The target is a putative pre-16S rRNA nuclease from Candidatus Magasanikbacteria.

Target sequence: MYPILGIDYGTARIGCAIADAATHIPLPHATIQVKTKEDAFARIVRMVSDERIATVVVGLPLGQEGKETPMSAKAHAFGEELKQKINANVVFEDERYTSRMGKEASNPKEQRTKGNADQRAAMFIVERFIGRL

Starting minibinder sequence: SMSREEAIELLERLKRRVTNGARFLYNEMKLLESDRSKDSIDTTARGVVGAAQEILKVIKALQ

The predicted pose of the binder on its target:
């Protein structure tokens, strides 16, 4: 099951966090600046290999009541395509925090740490997945 | 027992954990704007310590 790679998918940036078997603690790993879809896939595939990832967890930014959003549909499509490119298991994690609180997360203060925000989201995704094991 | 090649690969991965964690901590500490930031700092700090401890175990096993 470990190592686990958490993915906070976005069209501009992809946040990454990794939890290893030794600690079970998700650590911020990287933020990928998306130049092209192909480049982003290549970088994730390489990361899976270099870090010996057994499980990839892709967050789904679902809407209220678990309804799919345009972004959650893109995240899901990303994960399905990734399954075809790697040997690791790919699973999805419900990432419903786009309520009123998610609106506050978009303010300028939080945008000043945008790279870290993506990695924090990826850490949270992994934490939720581990908590369901 | 771990081969030398396996040990080198593990050390490289652990090095990346420490380096990436430290970079995240540096940037988060500069802002400290939310409770989520404080939680992430704690989680990251504990993970960095854990990774460092694994590095020492691998080094000791090679001696």
């Amino acid at each position: 099951m470990y190592p686990i790679l958490g993915i906070d998918y976005g069209t501009a940036r992809i946040g990454c966090a990794i939890a290893d078997a030794a600690t079970h603690i998700p650590l911020p790993h990287a933020t990928i600046q998306v130049k092209t879809k192909e480049d982003a896939f290549a970088r994730i595939v390489r990361m899976v290999s270099d870090e010996r990832i057994a499980t990839v967890v892709v967050g789904l930014p679902l809407g209220q009541e678990g309804k799919e959003t345009p972004m959650s549909a893109k995240a899901h499509a990303f994960g399905e395509e990734l399954k075809q490119k790697i040997n690791a298991n790919v699973v999805f994690e419900d990432e419903r925090y786009t309520s009123r609180m998610g609106k506050e997360a978009s303010n300028p203060k939080e945008q000043r740490t945008k790279g870290n925000a993506d990695q924090r989201a990826a850490m949270f995704i992994v934490e939720r997945f581990i908590g369901r094991l | 027992s771990m081969s030398r090649e396996e040990a080198i690969e593990l050390l490289e991965r652990l090095k990346r954990r420490v380096t990436n964690g430290a970079r995240f901590l540096y940037n988060e500490m500069k802002l400290l704007e939310s409770d989520r930031s404080k939680d992430s700092i704690d989680t990251t700090a504990r993970g960095v310590v854990g990774a460092a401890q694994e590095i020492l175990k691998v080094i000791k096993a090679l001696q």

All structures and binding effects described here are computed predictions, not experimental findings.

## Variant 1: L31E

The binder mutation L31E is predicted to diminish binding relative to the starting design. L31 sits in a loop and rests against target T113. With glutamate there, the binder cannot be placed reliably on the target, which suggests that a charged group is a poor substitute for this nonpolar contact.

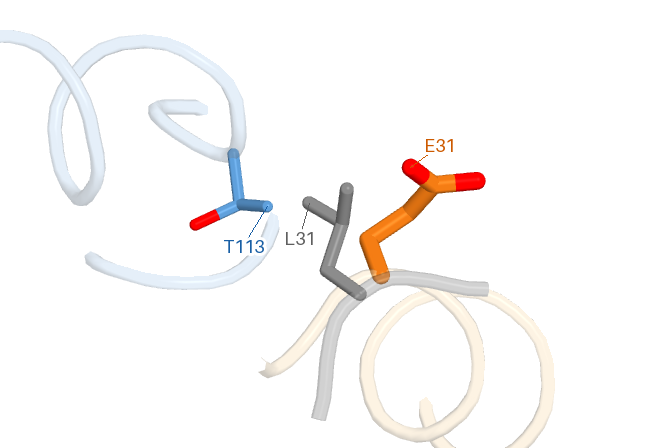
L31E overlaid on the earlier design's pose near target T113, with the old side chain gray, the new one orange and target residues blue. Throughout, dashed lines are the polar contacts of just the one model drawn; the discussion ignores those that don't recur across predictions.

## Variant 2: L31K

The L31K variant is a poorer predicted binder than the starting design. Lysine puts a positive charge where leucine met target T113, and the modelled complex is again uncertain. Since both charges fare badly, the likelier cause is the loss of leucine's branched, hydrophobic side chain.

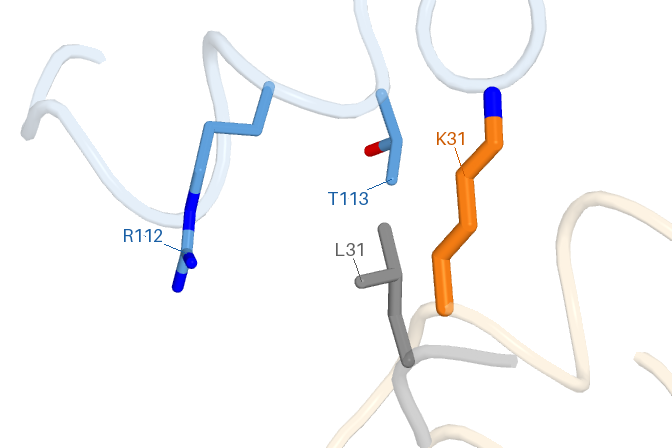
L31K overlaid on the earlier design's pose, beside target R112 and T113.

## Variant 3: S40I and R46K

Together, S40I and R46K leave predicted binding about the same. In helix 2, S40 contacts target R120, and the larger isoleucine also reaches target M123 and F124. Position 46 only grazes target I25 with either side chain. The added nonpolar contact brings no net gain in this pair, and neither mutation is kept.

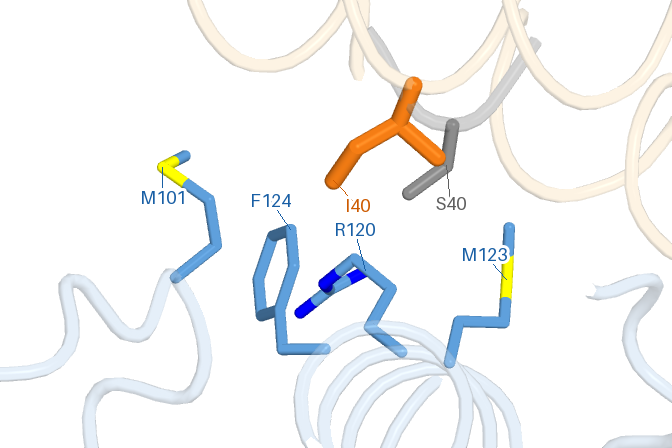
S40I with target M101, R120, M123 and F124.

## Variant 4: A7K and G21A

Combining A7K and G21A, both in helix 1, gives a better predicted binder. Position 7 has no lasting target contact before or after. G21 lightly touches target P28, and alanine brushes target L27 as well. Alanine may also steady the helix, since glycine favors helices less, but the two mutations are not tested separately. Both are carried forward.

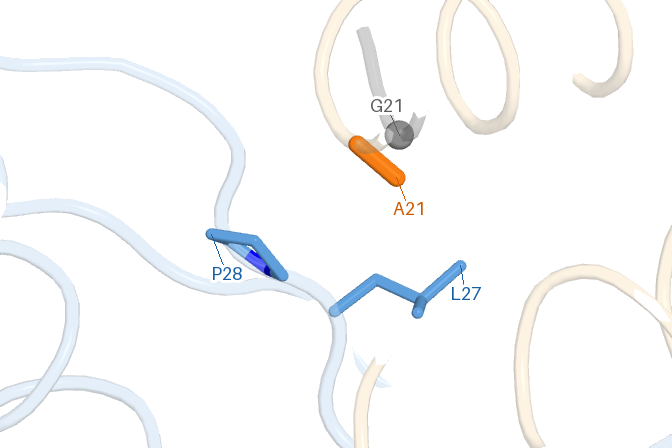
G21A beside target L27 and P28.

## Variant 5: L31Y and E33K

L31Y with E33K is predicted to diminish binding sharply. In the best design so far, loop residue L31 lies against target K109, E110 and T113, while binder E33 sits near the like charge of target E110. Lysine could in principle ease that repulsion, but the variant has no dependable docked structure. Losing leucine may again contribute, although the effects cannot be separated.

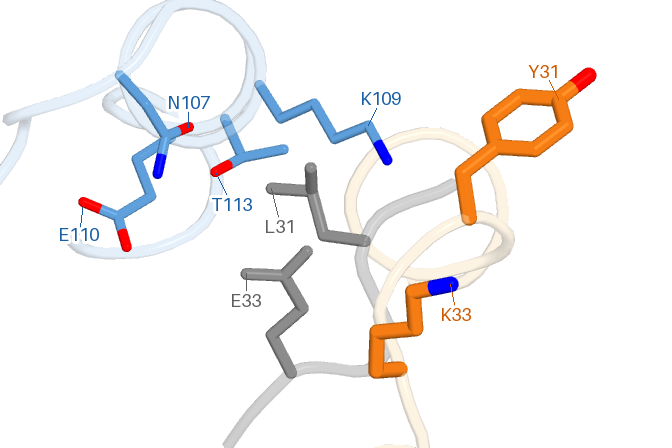
L31Y and E33K overlaid on the earlier design's pose, with target N107, K109, E110 and T113.

## Variant 6: R17M

R17M yields a poorer predicted binder than the best design so far. From helix 1, R17 contacts target I18 and forms salt bridges with target D20 and E51. Methionine lies against target D20 and L27 but cannot pair with either acid, so this patch appears to favor a positive charge over nonpolar contact alone.

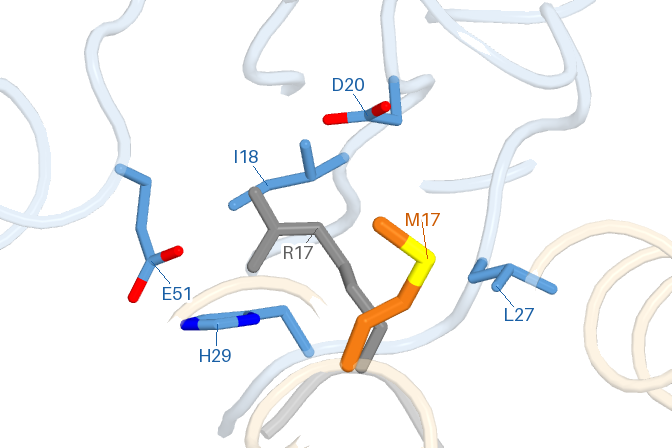
R17M among target I18, D20, L27, H29 and E51.

## Variant 7: T43I

T43I is predicted to boost binding. In helix 2, threonine contacts target P26 and M123. Isoleucine retains both and adds target F124, while binder R36 gains a contact with target M101. Exchanging a hydroxyl for more hydrocarbon plausibly suits this nonpolar surface. T43I joins A7K and G21A in the best design so far.

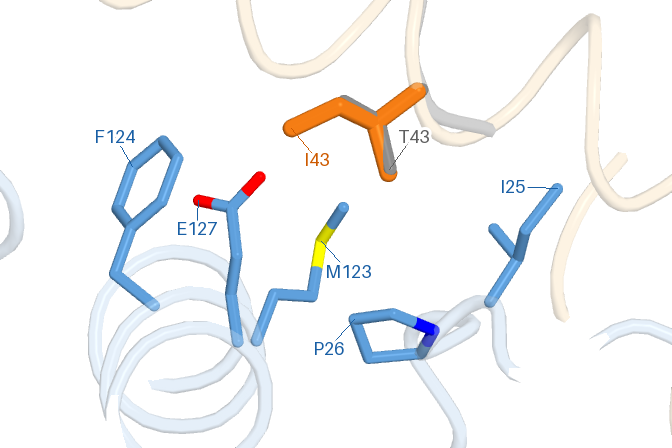
T43I with target I25, P26, M123, F124 and E127.

## Variant 8: F24L and D39N

The variant carrying F24L and D39N is a much poorer predicted binder. F24, in helix 1, nestles among target P28, N116, Q119, R120 and M123, with a backbone hydrogen bond to N116. D39, in helix 2, only skims target F124. The variant's placement is unreliable. Leucine may be too small to replace the aromatic ring, though the lost charge at position 39 could also matter.

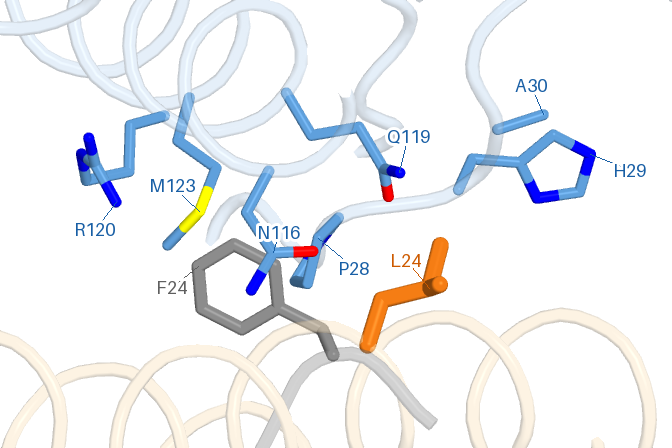
F24L overlaid on the earlier design's pose, with target residues including P28, N116, Q119, R120 and M123.

## Variant 9: L31E and T44L

Pairing L31E with T44L is predicted to diminish binding greatly. The mutations alter the loop contact with target T113 and the helix 2 contact with target L27 and P28, and no trustworthy arrangement of the complex emerges. L31E is already unfavorable alone in the starting design. A bulkier residue at position 44 might add crowding, but its share is unknown.

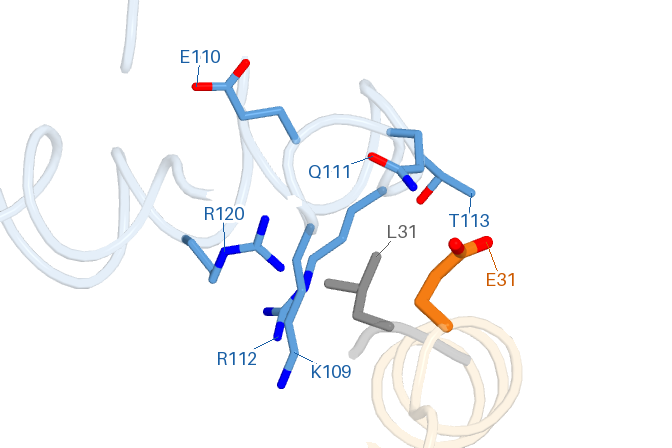
L31E with target K109, E110, Q111, R112, T113 and R120.

## Variant 10: E28Q

E28Q makes the design a far poorer predicted binder. E28, in helix 1, lies against target N116 and R120 and forms a salt bridge with the latter. Glutamine is nearly the same size but neutral, and with it the binder's position becomes uncertain. This points to the charge pairing with target R120 as an important anchor.

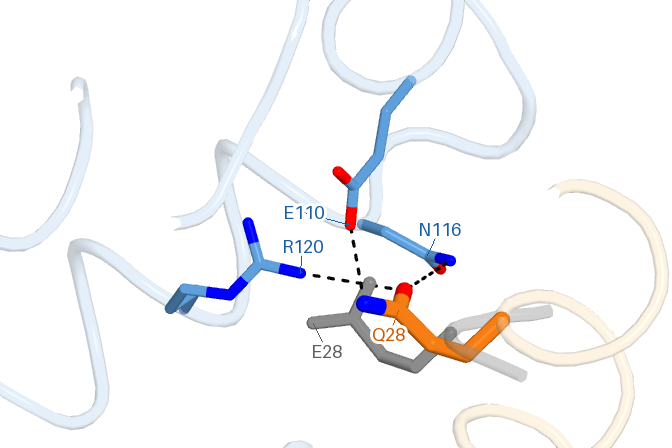
E28Q near target E110, N116 and R120.

## Variant 11: F24N and R36V

F24N and R36V together are predicted to diminish binding severely. They remove the ring seated between target P28, N116, Q119, R120 and M123, along with a loop arginine that touches target M101 and F124. The new contacts cannot be modelled with confidence. Both variants lacking F24 fare very badly, consistent with a need for its ring, although each carries a second mutation.

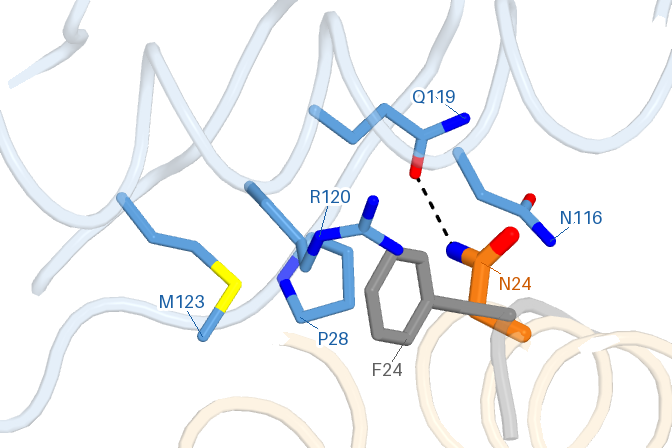
F24N among target P28, N116, Q119, R120 and M123.

## Variant 12: S37N

S37N is predicted to boost binding greatly. The loop serine makes only glancing contact with target R120, whereas asparagine rests against it and hydrogen bonds to the backbone of target R100. Binder D39 also gains a salt bridge with that R100. The longer polar side chain seems to fasten the loop, outweighing the lost contacts of binder F24 with target M123 and binder R36 with target M101. S37N is carried forward.

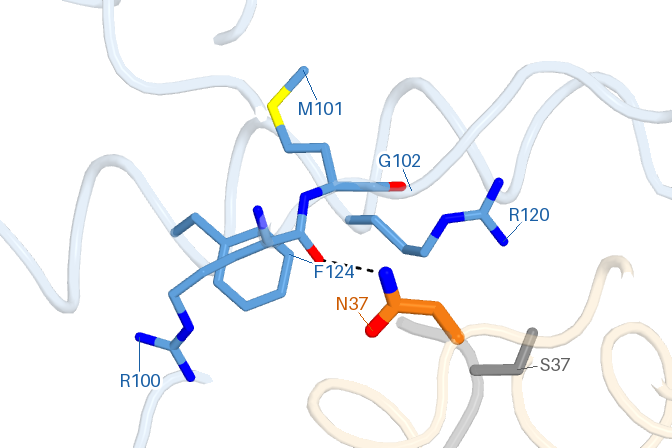
S37N with target R100, M101, G102, R120 and F124.

## Variant 13: N37G and G50L

With N37G and G50L, the variant is a much poorer predicted binder than the best design so far. Glycine gives up the contacts with target R100 and R120, and the salt bridge from binder D39 disappears. In helix 2, L50 gains contact with target T23 and I25, but I43 loses target P26 and T44 loses target L27. Added contacts at binder F24 and E28 do not compensate. A released loop, a displaced helix or both could be responsible.

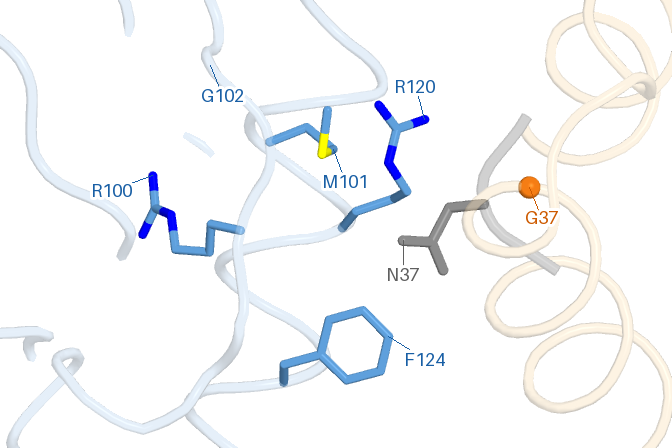
N37G with target R100, M101, G102, R120 and F124.

## Variant 14: R17N and D35Q

R17N combined with D35Q is predicted to diminish binding markedly. Asparagine at position 17 loses the salt bridges to target D20 and E51. In the loop, D35 contacts target A105 and hydrogen bonds to target S106, including its backbone, whereas glutamine finds no stable partner. The salt bridge from binder D39 to target R100 also goes, as do the contacts of binder F24 and N37 with target R120. Either mutation could contribute.

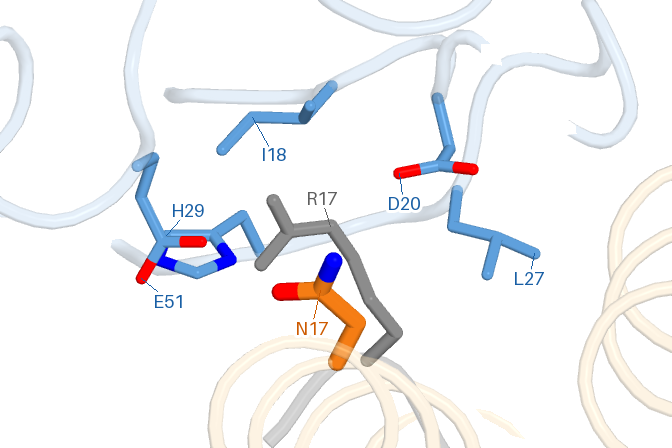
R17N among target I18, D20, L27, H29 and E51.

## Variant 15: K30R

K30R leaves predicted binding essentially unchanged and is not kept. At the end of helix 1, lysine just brushes target T113, while arginine forms a salt bridge with target E110. An ion pair at the interface edge may gain little over interacting with water.

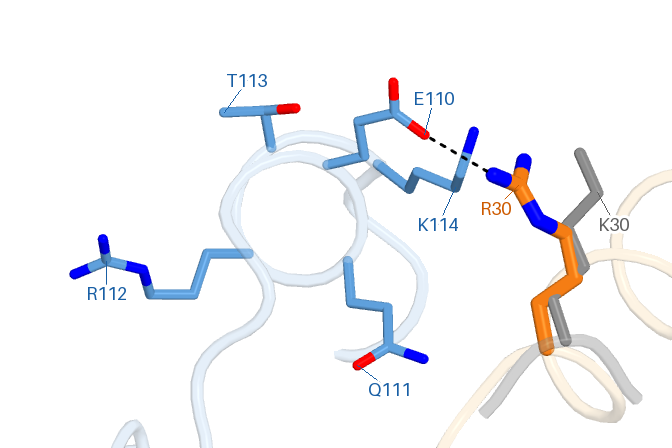
K30R beside target E110, Q111, R112, T113 and K114.

## Variant 16: K30N

The K30N variant is comparable to the best design so far as a predicted binder, and is not adopted. Asparagine has no persistent target contact, and binder T44 loses its contact with target L27. With lysine, arginine and asparagine performing alike, position 30 appears to contribute little.

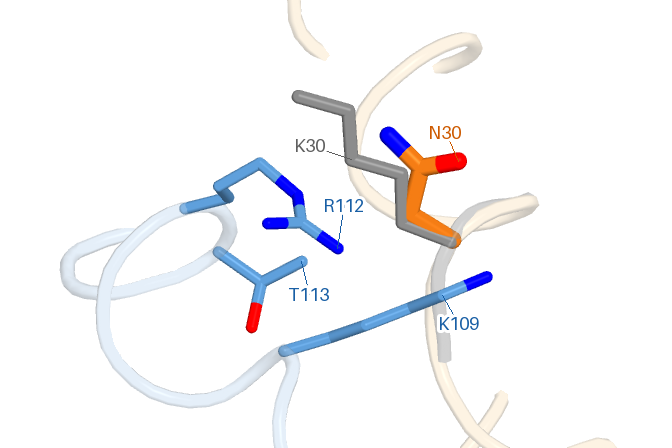
K30N near target K109, R112 and T113.

## Variant 17: R13F

R13F produces a poorer predicted binder. In helix 1, R13 lies against target E51 and R52, close to the latter's positive charge. Phenylalanine removes that possible repulsion but retains only the R52 contact. Arginine's interaction with the acidic target E51 may be worth more than the repulsion costs.

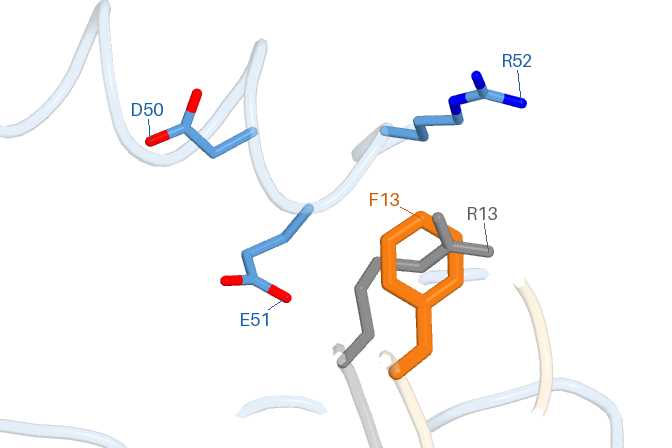
R13F with target D50, E51 and R52.

## Variant 18: N37D

N37D is predicted to diminish binding strongly. N37 contacts target R120 and hydrogen bonds to the backbone of target R100, while the aspartate variant has no well-defined placement. Aspartate has a similar shape but lacks the amide's hydrogen bond donor, and it adds negative charge near binder D35 and D39. Either could explain the result, despite the target arginines nearby.

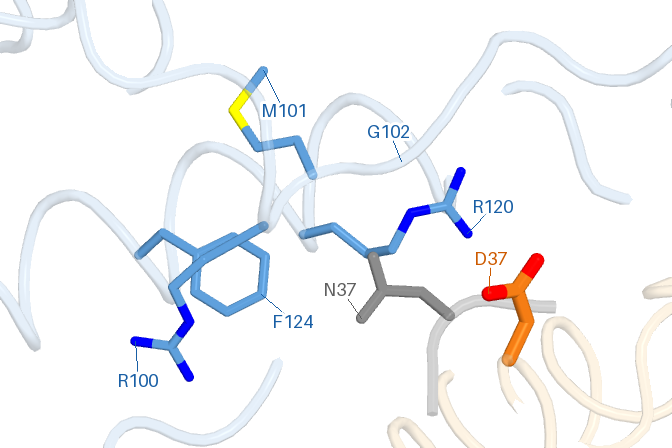
N37D overlaid on the earlier design's pose, with target R100, M101, G102, R120 and F124.

## Variant 19: R17N

R17N alone gives a poorer predicted binder. The short, neutral side chain only grazes target D20, L27, H29 and E51, and closer contact between binder A21 and target L27 does not compensate. As with methionine, the lost salt bridges are the likely cause. The decline is smaller than in variant 14, which implies that D35Q adds its own penalty there.

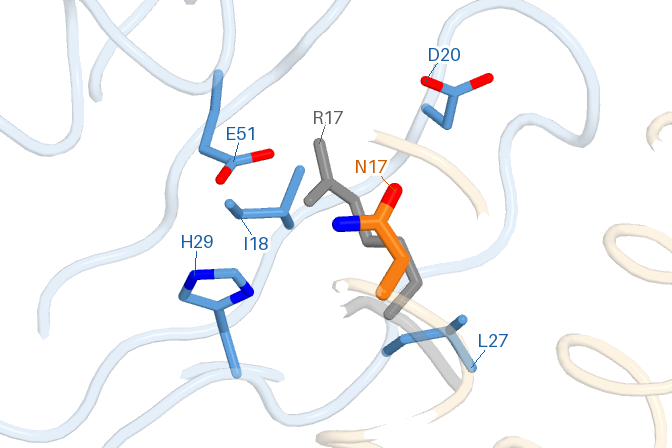
R17N beside target I18, D20, L27, H29 and E51.

## Final design

The best design overall is variant 12, which carries A7K, G21A, S37N and T43I. It is a far better predicted binder than the starting design, and its interface is modelled with confidence.

Final sequence: SMSREEKIELLERLKRRVTNAARFLYNEMKLLESDRNKDSIDITARGVVGAAQEILKVIKALQ

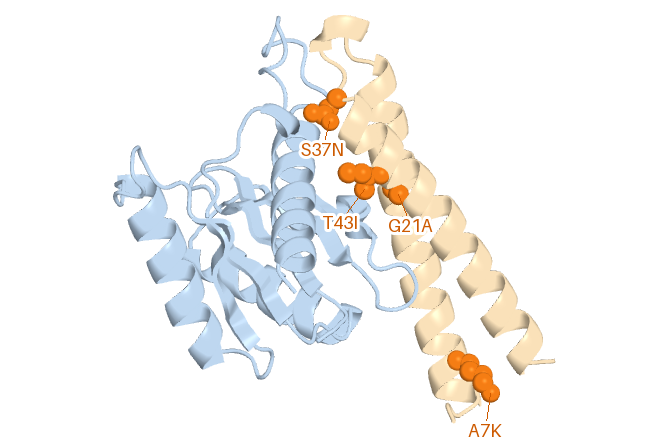
The whole final complex, with the target pale blue, the binder pale orange and side chains that differ from the start as orange spheres.

## What the target favors

On binder helix 1, the predictions favor complementary charges: arginine at 17 for target D20 and E51, arginine at 13 beside target E51, and glutamate at 28 for target R120. An aromatic ring at 24, between target P28 and R120, and alanine at 21 also appear favorable, although that evidence comes from paired mutations. Binder E9, R16 and N20 make polar contacts with target R52, E51 and H29, respectively, but remain untested.

In the binder's loop, they favor leucine at 31 against target T113, aspartate at 35 for target S106, and asparagine at 37 for the backbone of target R100. On helix 2, they favor isoleucine at 43 against the nonpolar target P26 and M123, in a pose where binder D39 pairs with target R100 and binder T44 meets target L27 and P28.

The predictions argue against neutralizing binder positions 13, 17 or 28, placing a charge at 31, or substituting aspartate at 37. Extra contacts are not sufficient in themselves, as the variants adding them at positions 30, 40 and 50 bring no gain in predicted binding.